The target was a metallo-beta-lactamase domain-containing protein from the Terrabacteria group.

Target sequence: MEIKTYVAGPFMTNTYLIINDKKGIIVDPTIGLEKYIDDIKKINITAILLTHCHIDHIASAHLFDAPIYMSKIDAINIKDNRINLSNTFGIPFIFPSNNIIGLDDEVLSLNNLKIECILTPGHTSGGMCFLINDSLFSGDTLFQVGIGRTDFPTGNMNDLKKSLLKLKCLPKNTKIYPGHGELSTLEFELKYNPYLK

Starting minibinder sequence: MISLEKLSRIEVIGQKDGKYELLVEVKDEKEAYEIAEARKEYAKKIQGFDVSGLMKFEVFEKDGKLYLFIEVPKNVMRI

Predicted complex (target, then binder):
Amino acid sequence: MEIKTYVAGPFMTNTYLIINDKKGIIVDPTIGLEKYIDDIKKINITAILLTHCHIDHIASAHLFDAPIYMSKIDAINIKDNRINLSNTFGIPFIFPSNNIIGLDDEVLSLNNLKIECILTPGHTSGGMCFLINDSLFSGDTLFQVGIGRTDFPTGNMNDLKKSLLKLKCLPKNTKIYPGHGELSTLEFELKYNPYLK
Amino acid sequence: MISLEKLSRIEVIGQKDGKYELLVEVKDEKEAYEIAEARKEYAKKIQGFDVSGLMKFEVFEKDGKLYLFIEVPKNVMRI
Repeated sequence: MEIKTYVAGPFMTNTYLIINDKKGIIVDPTIGLEKYIDDIKKINITAILLTHCHIDHIASAHLFDAPIYMSKIDAINIKDNRINLSNTFGIPFIFPSNNIIGLDDEVLSLNNLKIECILTPGHTSGGMCFLINDSLFSGDTLFQVGIGRTDFPTGNMNDLKKSLLKLKCLPKNTKIYPGHGELSTLEFELKYNPYLK
Repeated sequence: MISLEKLSRIEVIGQKDGKYELLVEVKDEKEAYEIAEARKEYAKKIQGFDVSGLMKFEVFEKDGKLYLFIEVPKNVMRI
């Protein structure tokens, strides 16, 4: 398994390309990803994973002809431009897909990868982390020495605290692939992140 | 109105010392100013307060072309 990172858009959001068996999975296709599309499409993209419904994580999903996977909760909200924040940030947007595979806490098998889907509400009511091997795609739940904001629509700090308790139970060598900023490890975050103490 | 088209032209060209290094080719200093102001305004909208003092902006010429260089701490743009 190989992971490529593309940073783009006005939020400098991390889009991840997960490569296994010559097939690709896109995590959180951000605004402005089209400038990298020729590089990304060297690999056959078979699935899209969305950690949550905010505009900077969903805006380029239309660039790929592949199934979209996300929490059932945020799938309900993805077309609501008040909740997805496209209205808040003045981004003209209509989410183009009616065909989303809604997830609970469950396990997927995609491209011969076992994907643990972990509901982590807090930043949004339907935030989700994806654990693949030793790699956690945490979206905007857990950052290096930080956490996602909870003051946007559907955000809740008490939910986020409960979600962080779930993540603390993962193996300490878990690698953190956040929606923004630097990569980290759970061991580092347990030691230095004030929200995990 | 924030010009999303202008912001979409900005490329991440590097990462150093906990900062993103951003670049955009511009036609003239007027366009550089407009893009810089859009970047500052959008960062303020994202954060809910003015963070422009944490960013650095430089206009320079290379090979007969004009560029706007921007440096942003990685932790400023997290939401």

All structures and effects described here were predicted by computer and assessed at the binding interface, not measured.

## Trial 1: V12E and R78K

The pair V12E, in the binder's first strand, and R78K, in its tail, was predicted to be tolerated, and the starting sequence remained the working design. Glu12 gave up valine's contact with target Val7, but binder Ile13 took it over, perhaps compensating. Lys78 still lay against target Phe143 and His180, though without arginine's hydrogen bond to the Gln144 backbone.

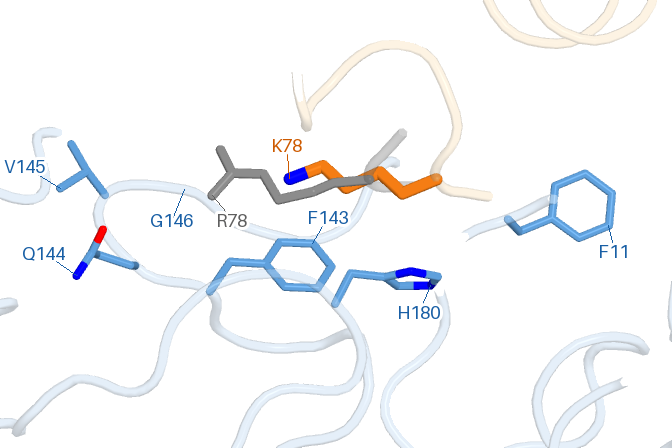
R78K near target Phe143, Gln144 and His180, with the old side chain in gray, the new one in orange and target residues in blue. These views use one predicted model apiece and draw its polar contacts as dashes; the text goes by what most predictions agree on, which may be fewer bonds.

## Trial 2: L22Y and R78E

Combining L22Y, in the second strand, with R78E left predicted affinity about level, and neither was kept. Tyr22 met target Met12 as leucine had, while Glu78 retained target His180 but lost Phe143 and Gln144. The binder also shifted, bringing its N-terminus against target Gly90 and Pro92, which may have offset those losses.

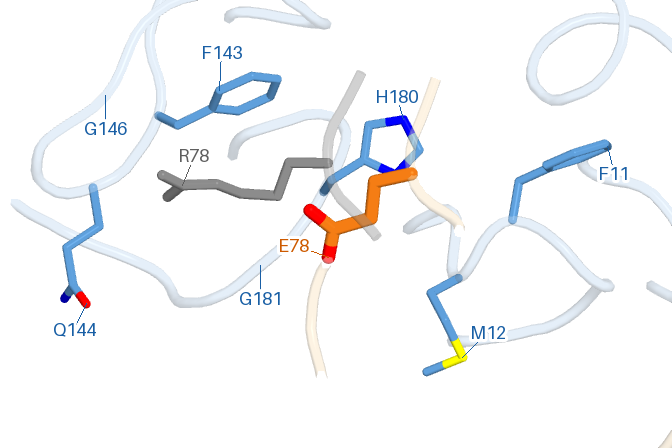
R78E with target Phe143, Gln144, His180 and Gly181.

## Trial 3: K45E

K45E reversed a charge in the second helix and was predicted to be tolerated, though it was not adopted. Lysine had rested against target Phe89, whereas glutamate found no lasting partner. Elsewhere, binder Asn75 formed hydrogen bonds to target Gln144 and the Glu182 backbone, possibly making up the difference.

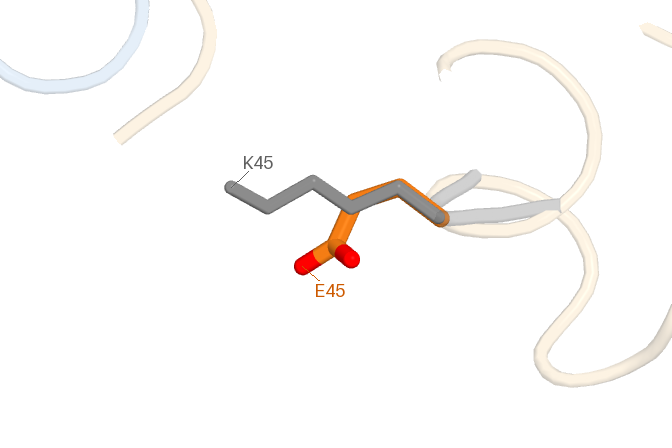
K45E, with the old binder laid onto the new pose and no target residue close enough to draw.

## Trial 4: Y20F

Y20F, in the second strand, made the binder neither more nor less likely to bind, by the model, so tyrosine stayed. Removing the hydroxyl ended a hydrogen bond to the backbone of target Gly181, and contact with Val7 went too. The ring still met target Met12, and the hydrogen bond appeared dispensable.

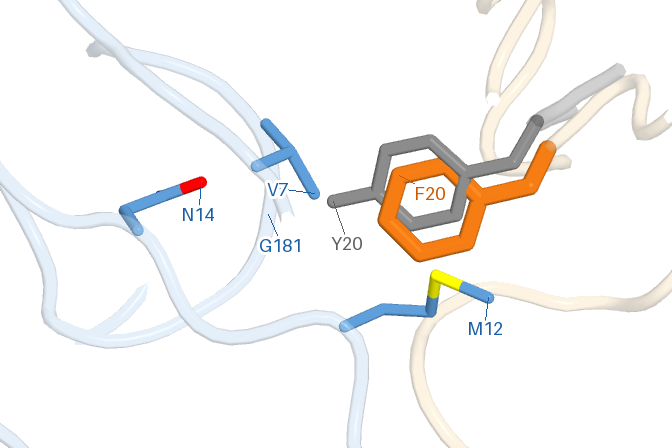
Y20F among target Val7, Met12, Asn14 and Gly181.

## Trial 5: L7S and R9E

Two changes in the first helix, L7S and R9E, were together predicted to be neutral and were set aside. Serine, although smaller and more polar than leucine, still reached target Pro10. Binder Arg9 had made no consistent contact, and its glutamate replacement only grazed target Lys35, so the opposite charges apparently offered little.

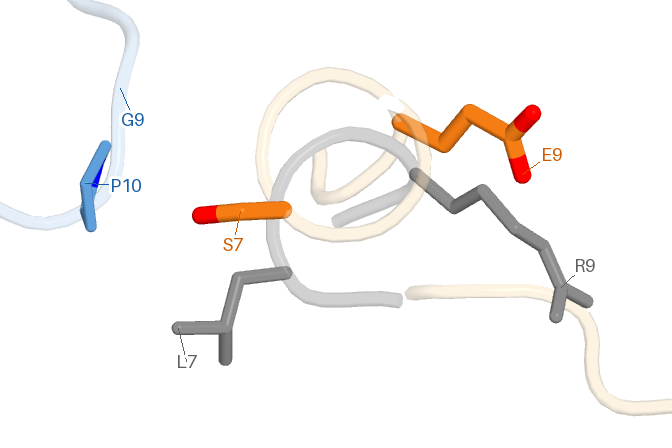
L7S and R9E with target Gly9 and Pro10.

## Trial 6: V72Y

With V72Y, in the fourth strand, predicted affinity rose, and the change entered the working design. Valine had lacked a steady partner, but the longer tyrosine reached target Met12 and hydrogen-bonded to the Pro10 backbone. The binder also resettled, with its Leu4 meeting target Ile31 and Phe93, and its Leu7 meeting target Ile91. The gain may have come from this hydrophobic fit as well as from the tyrosine's own contacts.

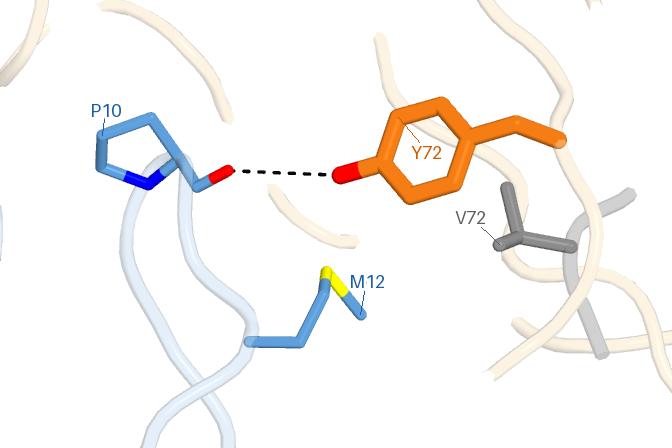
V72Y beside target Pro10 and Met12.

## Trial 7: Y42R

Y42R, in the second helix, brought a large predicted loss and was discarded. Tyrosine had sat against target Phe11 and Phe89 and hydrogen-bonded to the Phe89 backbone. With arginine, the model could not place the binder reliably, so there were no new contacts to interpret. A plausible reason was the cost of putting a charged, well-hydrated group on a greasy surface.

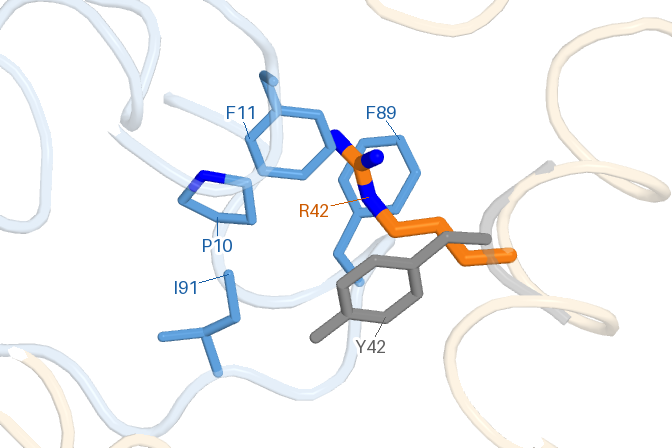
Y42R, with the variant laid onto the earlier design's pose, near target Pro10, Phe11, Phe89 and Ile91.

## Trial 8: Y42I

At the same position, Y42I was predicted to be advantageous and was carried forward. Isoleucine kept the contacts with target Phe11 and Phe89 while giving up tyrosine's hydrogen bond, and binder Leu4 now reached target Ala59. Taken with the arginine result, this suggested that a compact hydrophobic fit against the phenylalanines mattered more than a polar link.

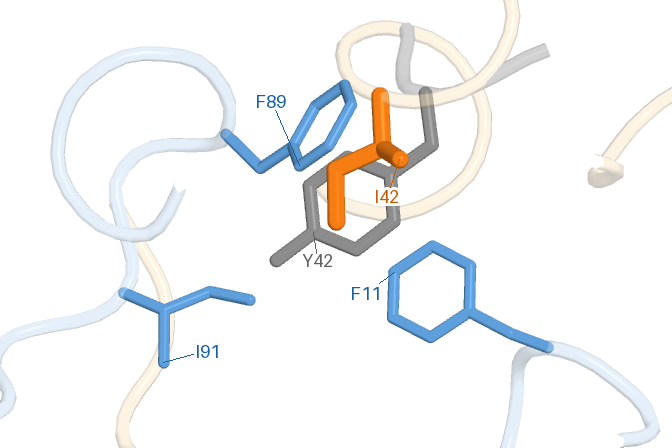
Y42I with target Phe11, Phe89 and Ile91.

## Trial 9: Y20M and I42T

When Y20M and I42T were made together, predicted affinity fell sharply, and both were dropped. Met20 still touched target Met12, and Thr42 still touched target Phe11 and Phe89. However, binder Val12, Leu22 and Met77 parted from target Ala8, Met12 and Phe11, respectively. Threonine's hydroxyl may have suited the aromatic patch poorly, or losing the ring at position 20 may have loosened the surrounding packing. The trial could not separate these explanations.

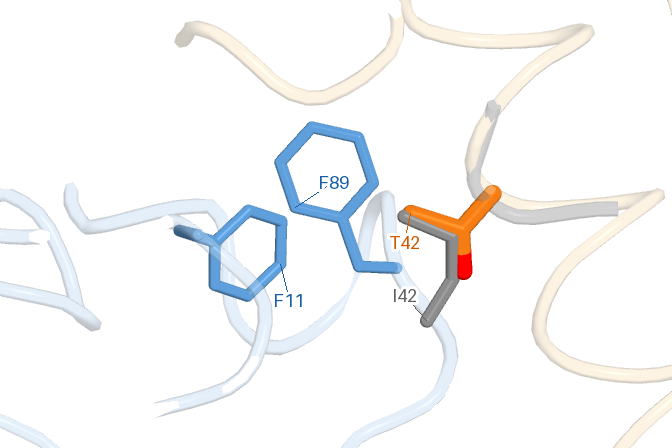
I42T beside target Phe11 and Phe89.

## Trial 10: G48K and Y72V

G48K, in the loop after the second helix, and Y72V, restoring the original valine, together gave a predicted gain and became part of the working design. Where glycine had no steady contact, Lys48 formed a salt bridge with target Asp151, despite lying near the positive Arg149. Val72 lost tyrosine's hydrogen bond to target Pro10 but now touched Met12. The salt bridge was an attractive explanation, although neither change was tested alone in this background.

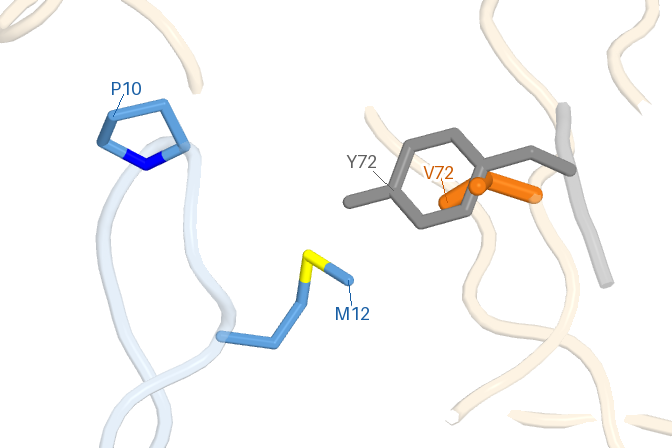
Y72V beside target Pro10 and Met12.

## Trial 11: E29L

E29L, early in the second helix, had no appreciable effect on predicted affinity and was not retained. Neither glutamate nor leucine made lasting contact with the target, so the added hydrophobic surface seemed to have nothing to work on.

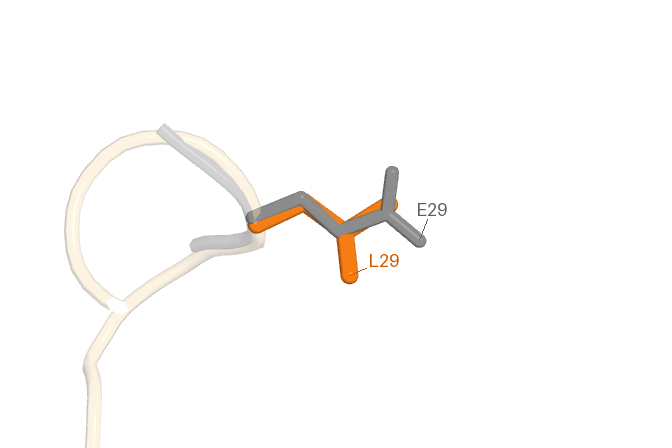
E29L, with no target residue near enough to be shown.

## Trial 12: L7G and K45R

The helix changes L7G and K45R were predicted to be severely damaging as a pair, and the working design stood. Arg45 reproduced lysine's contact with target Phe89 and its hydrogen bond to the Thr88 backbone. Gly7, however, lost leucine's hold on target Pro10 and Ile91, and binder Leu4 came away from target Phe93. Glycine, which removes the side chain and tends to destabilize helices, was the likelier cause, though it was not isolated.

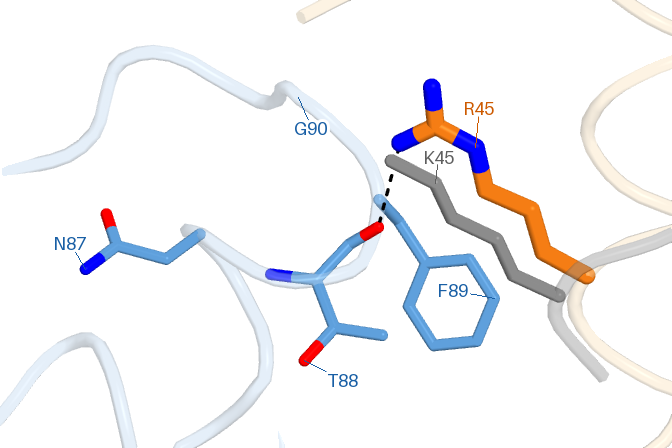
K45R alongside target Asn87, Thr88, Phe89 and Gly90.

## Trial 13: R39M

R39M, in the second helix, made the design more likely to bind, by the model, and was kept. Arginine had both leaned on target Pro10 and hydrogen-bonded to its backbone, while methionine preserved only the packing. No new contact accounted for the gain. One possibility was that an uncharged side chain cost less to bury beside the proline ring.

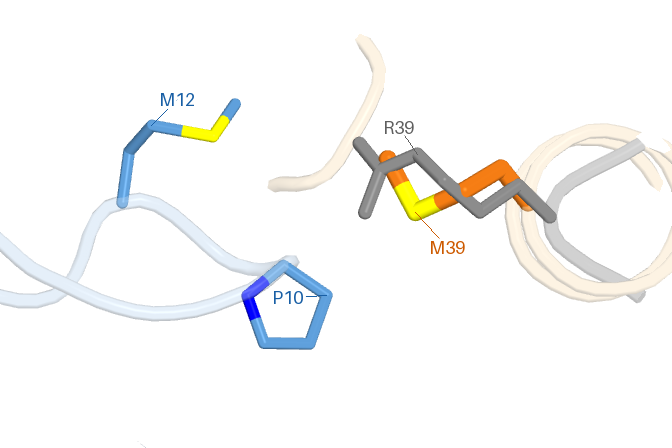
R39M next to target Pro10 and Met12.

## Trial 14: R78V

Back in the tail, R78V was predicted to be tolerated, without displacing the working design. The much shorter valine met target Phe143 and His180 just as arginine had. Along with the earlier lysine and glutamate variants, this suggested that position 78 needed neither length nor positive charge.

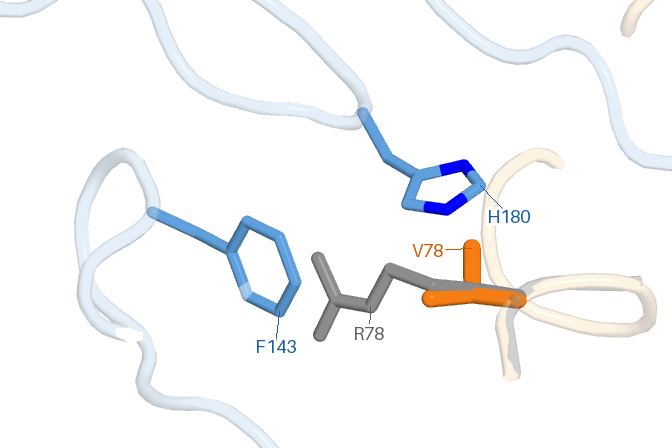
R78V with target Phe143 and His180.

## Trial 15: Q15H

Predicted affinity held steady with Q15H, in the first strand, and glutamine stayed. Both side chains merely brushed target Glu182, as might be expected of a peripheral position with little influence.

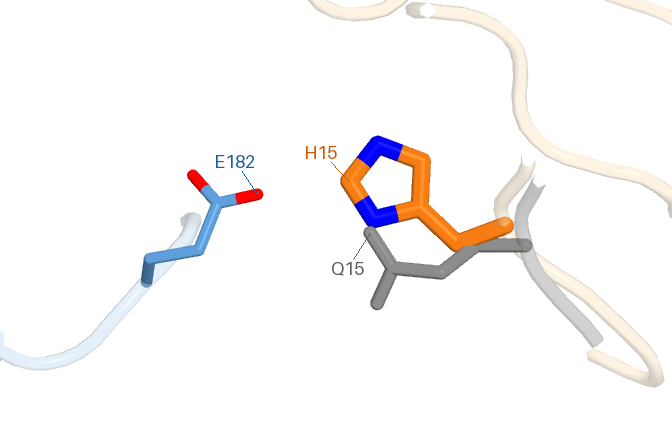
Q15H near target Glu182.

## Trial 16: M1S and M77W

Changes at opposite ends of the binder, M1S and M77W, produced a predicted loss and were rejected. Met1 had rested on target Pro92, whereas serine only skimmed it and Gly90. Trp77 kept methionine's contact with target Met12 and added Phe11 and a hydrogen bond to the Pro10 backbone. Yet binder Arg78 lost target His180, and binder Ile79 lost target Asp56 and Phe89. The bulky ring may have displaced the tail, although the weaker N-terminal contact could also have contributed.

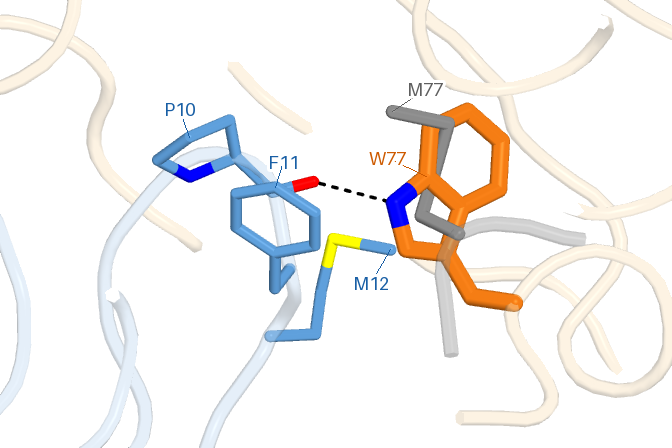
M77W beside target Pro10, Phe11 and Met12.

## Trial 17: I79L

I79L, at the C-terminus, was predicted to be neutral, so isoleucine remained. Both isomers nestled among target Phe11, Asp56, Phe89 and Phe152. This largely aromatic site seemed indifferent to where the hydrophobic side chain branched.

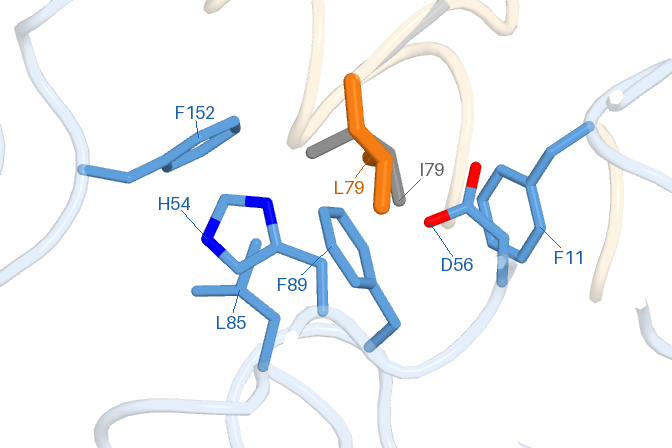
I79L among target Phe11, His54, Asp56, Leu85, Phe89 and Phe152.

## Trial 18: L7I

L7I, in the first helix, left the design about as likely to bind, by the model, and was not taken up. Isoleucine maintained leucine's contacts with target Pro10 and Ile91 and also reached Ile31. Leucine apparently covered this hydrophobic surface well enough already.

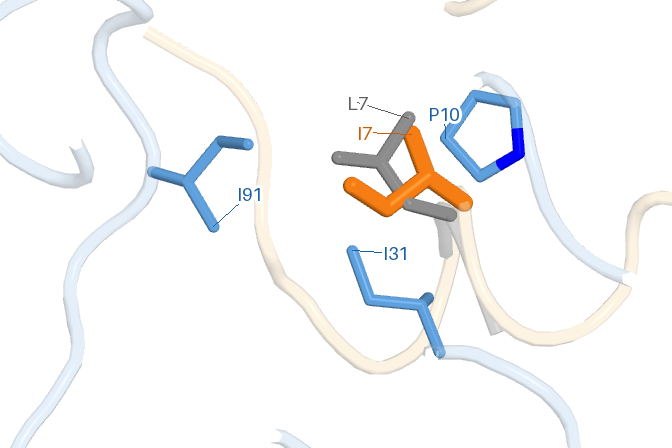
L7I with target Pro10, Ile31 and Ile91.

## The resulting design

The best design overall was the one reached in trial 13, with a large predicted gain over the start. It carried R39M, Y42I and G48K, while position 72 had gone to tyrosine and back to valine.

Final sequence: MISLEKLSRIEVIGQKDGKYELLVEVKDEKEAYEIAEAMKEIAKKIQKFDVSGLMKFEVFEKDGKLYLFIEVPKNVMRI

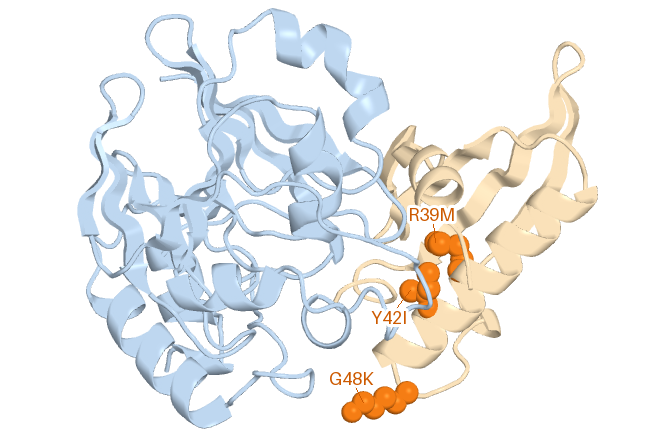
The whole final complex, with the target in pale blue, the binder in pale orange and side chains that differ from the start as orange spheres.

## What the target wanted

The predictions favored hydrophobic coverage of two target loops, one bearing Pro10, Phe11 and Met12, the other Phe89 and Ile91. The clearest preferences on the binder were methionine at 39, against target Pro10, and isoleucine at 42, against the phenylalanines. Each raised predicted affinity despite surrendering a hydrogen bond. Lysine at 48, paired with target Asp151, was also favored, though only tested alongside the return to Val72.

Around this center, binder Leu4 and Ile46 supplied hydrophobic contacts that were never varied, and binder Tyr20, Leu22, Val72 and Met77 gathered around target Met12. Leucine and isoleucine served about equally at binder positions 7 and 79, while positions 15, 29 and 78 accepted every replacement tried.

The predictions argued most directly against arginine at 42. With less certainty, because the changes came in pairs, they disfavored threonine at 42 with methionine at 20, glycine at 7 with arginine at 45, and tryptophan at 77 with serine at 1. Overall, they favored medium-sized nonpolar side chains that fitted the target's proline and aromatic rings without disturbing neighboring contacts.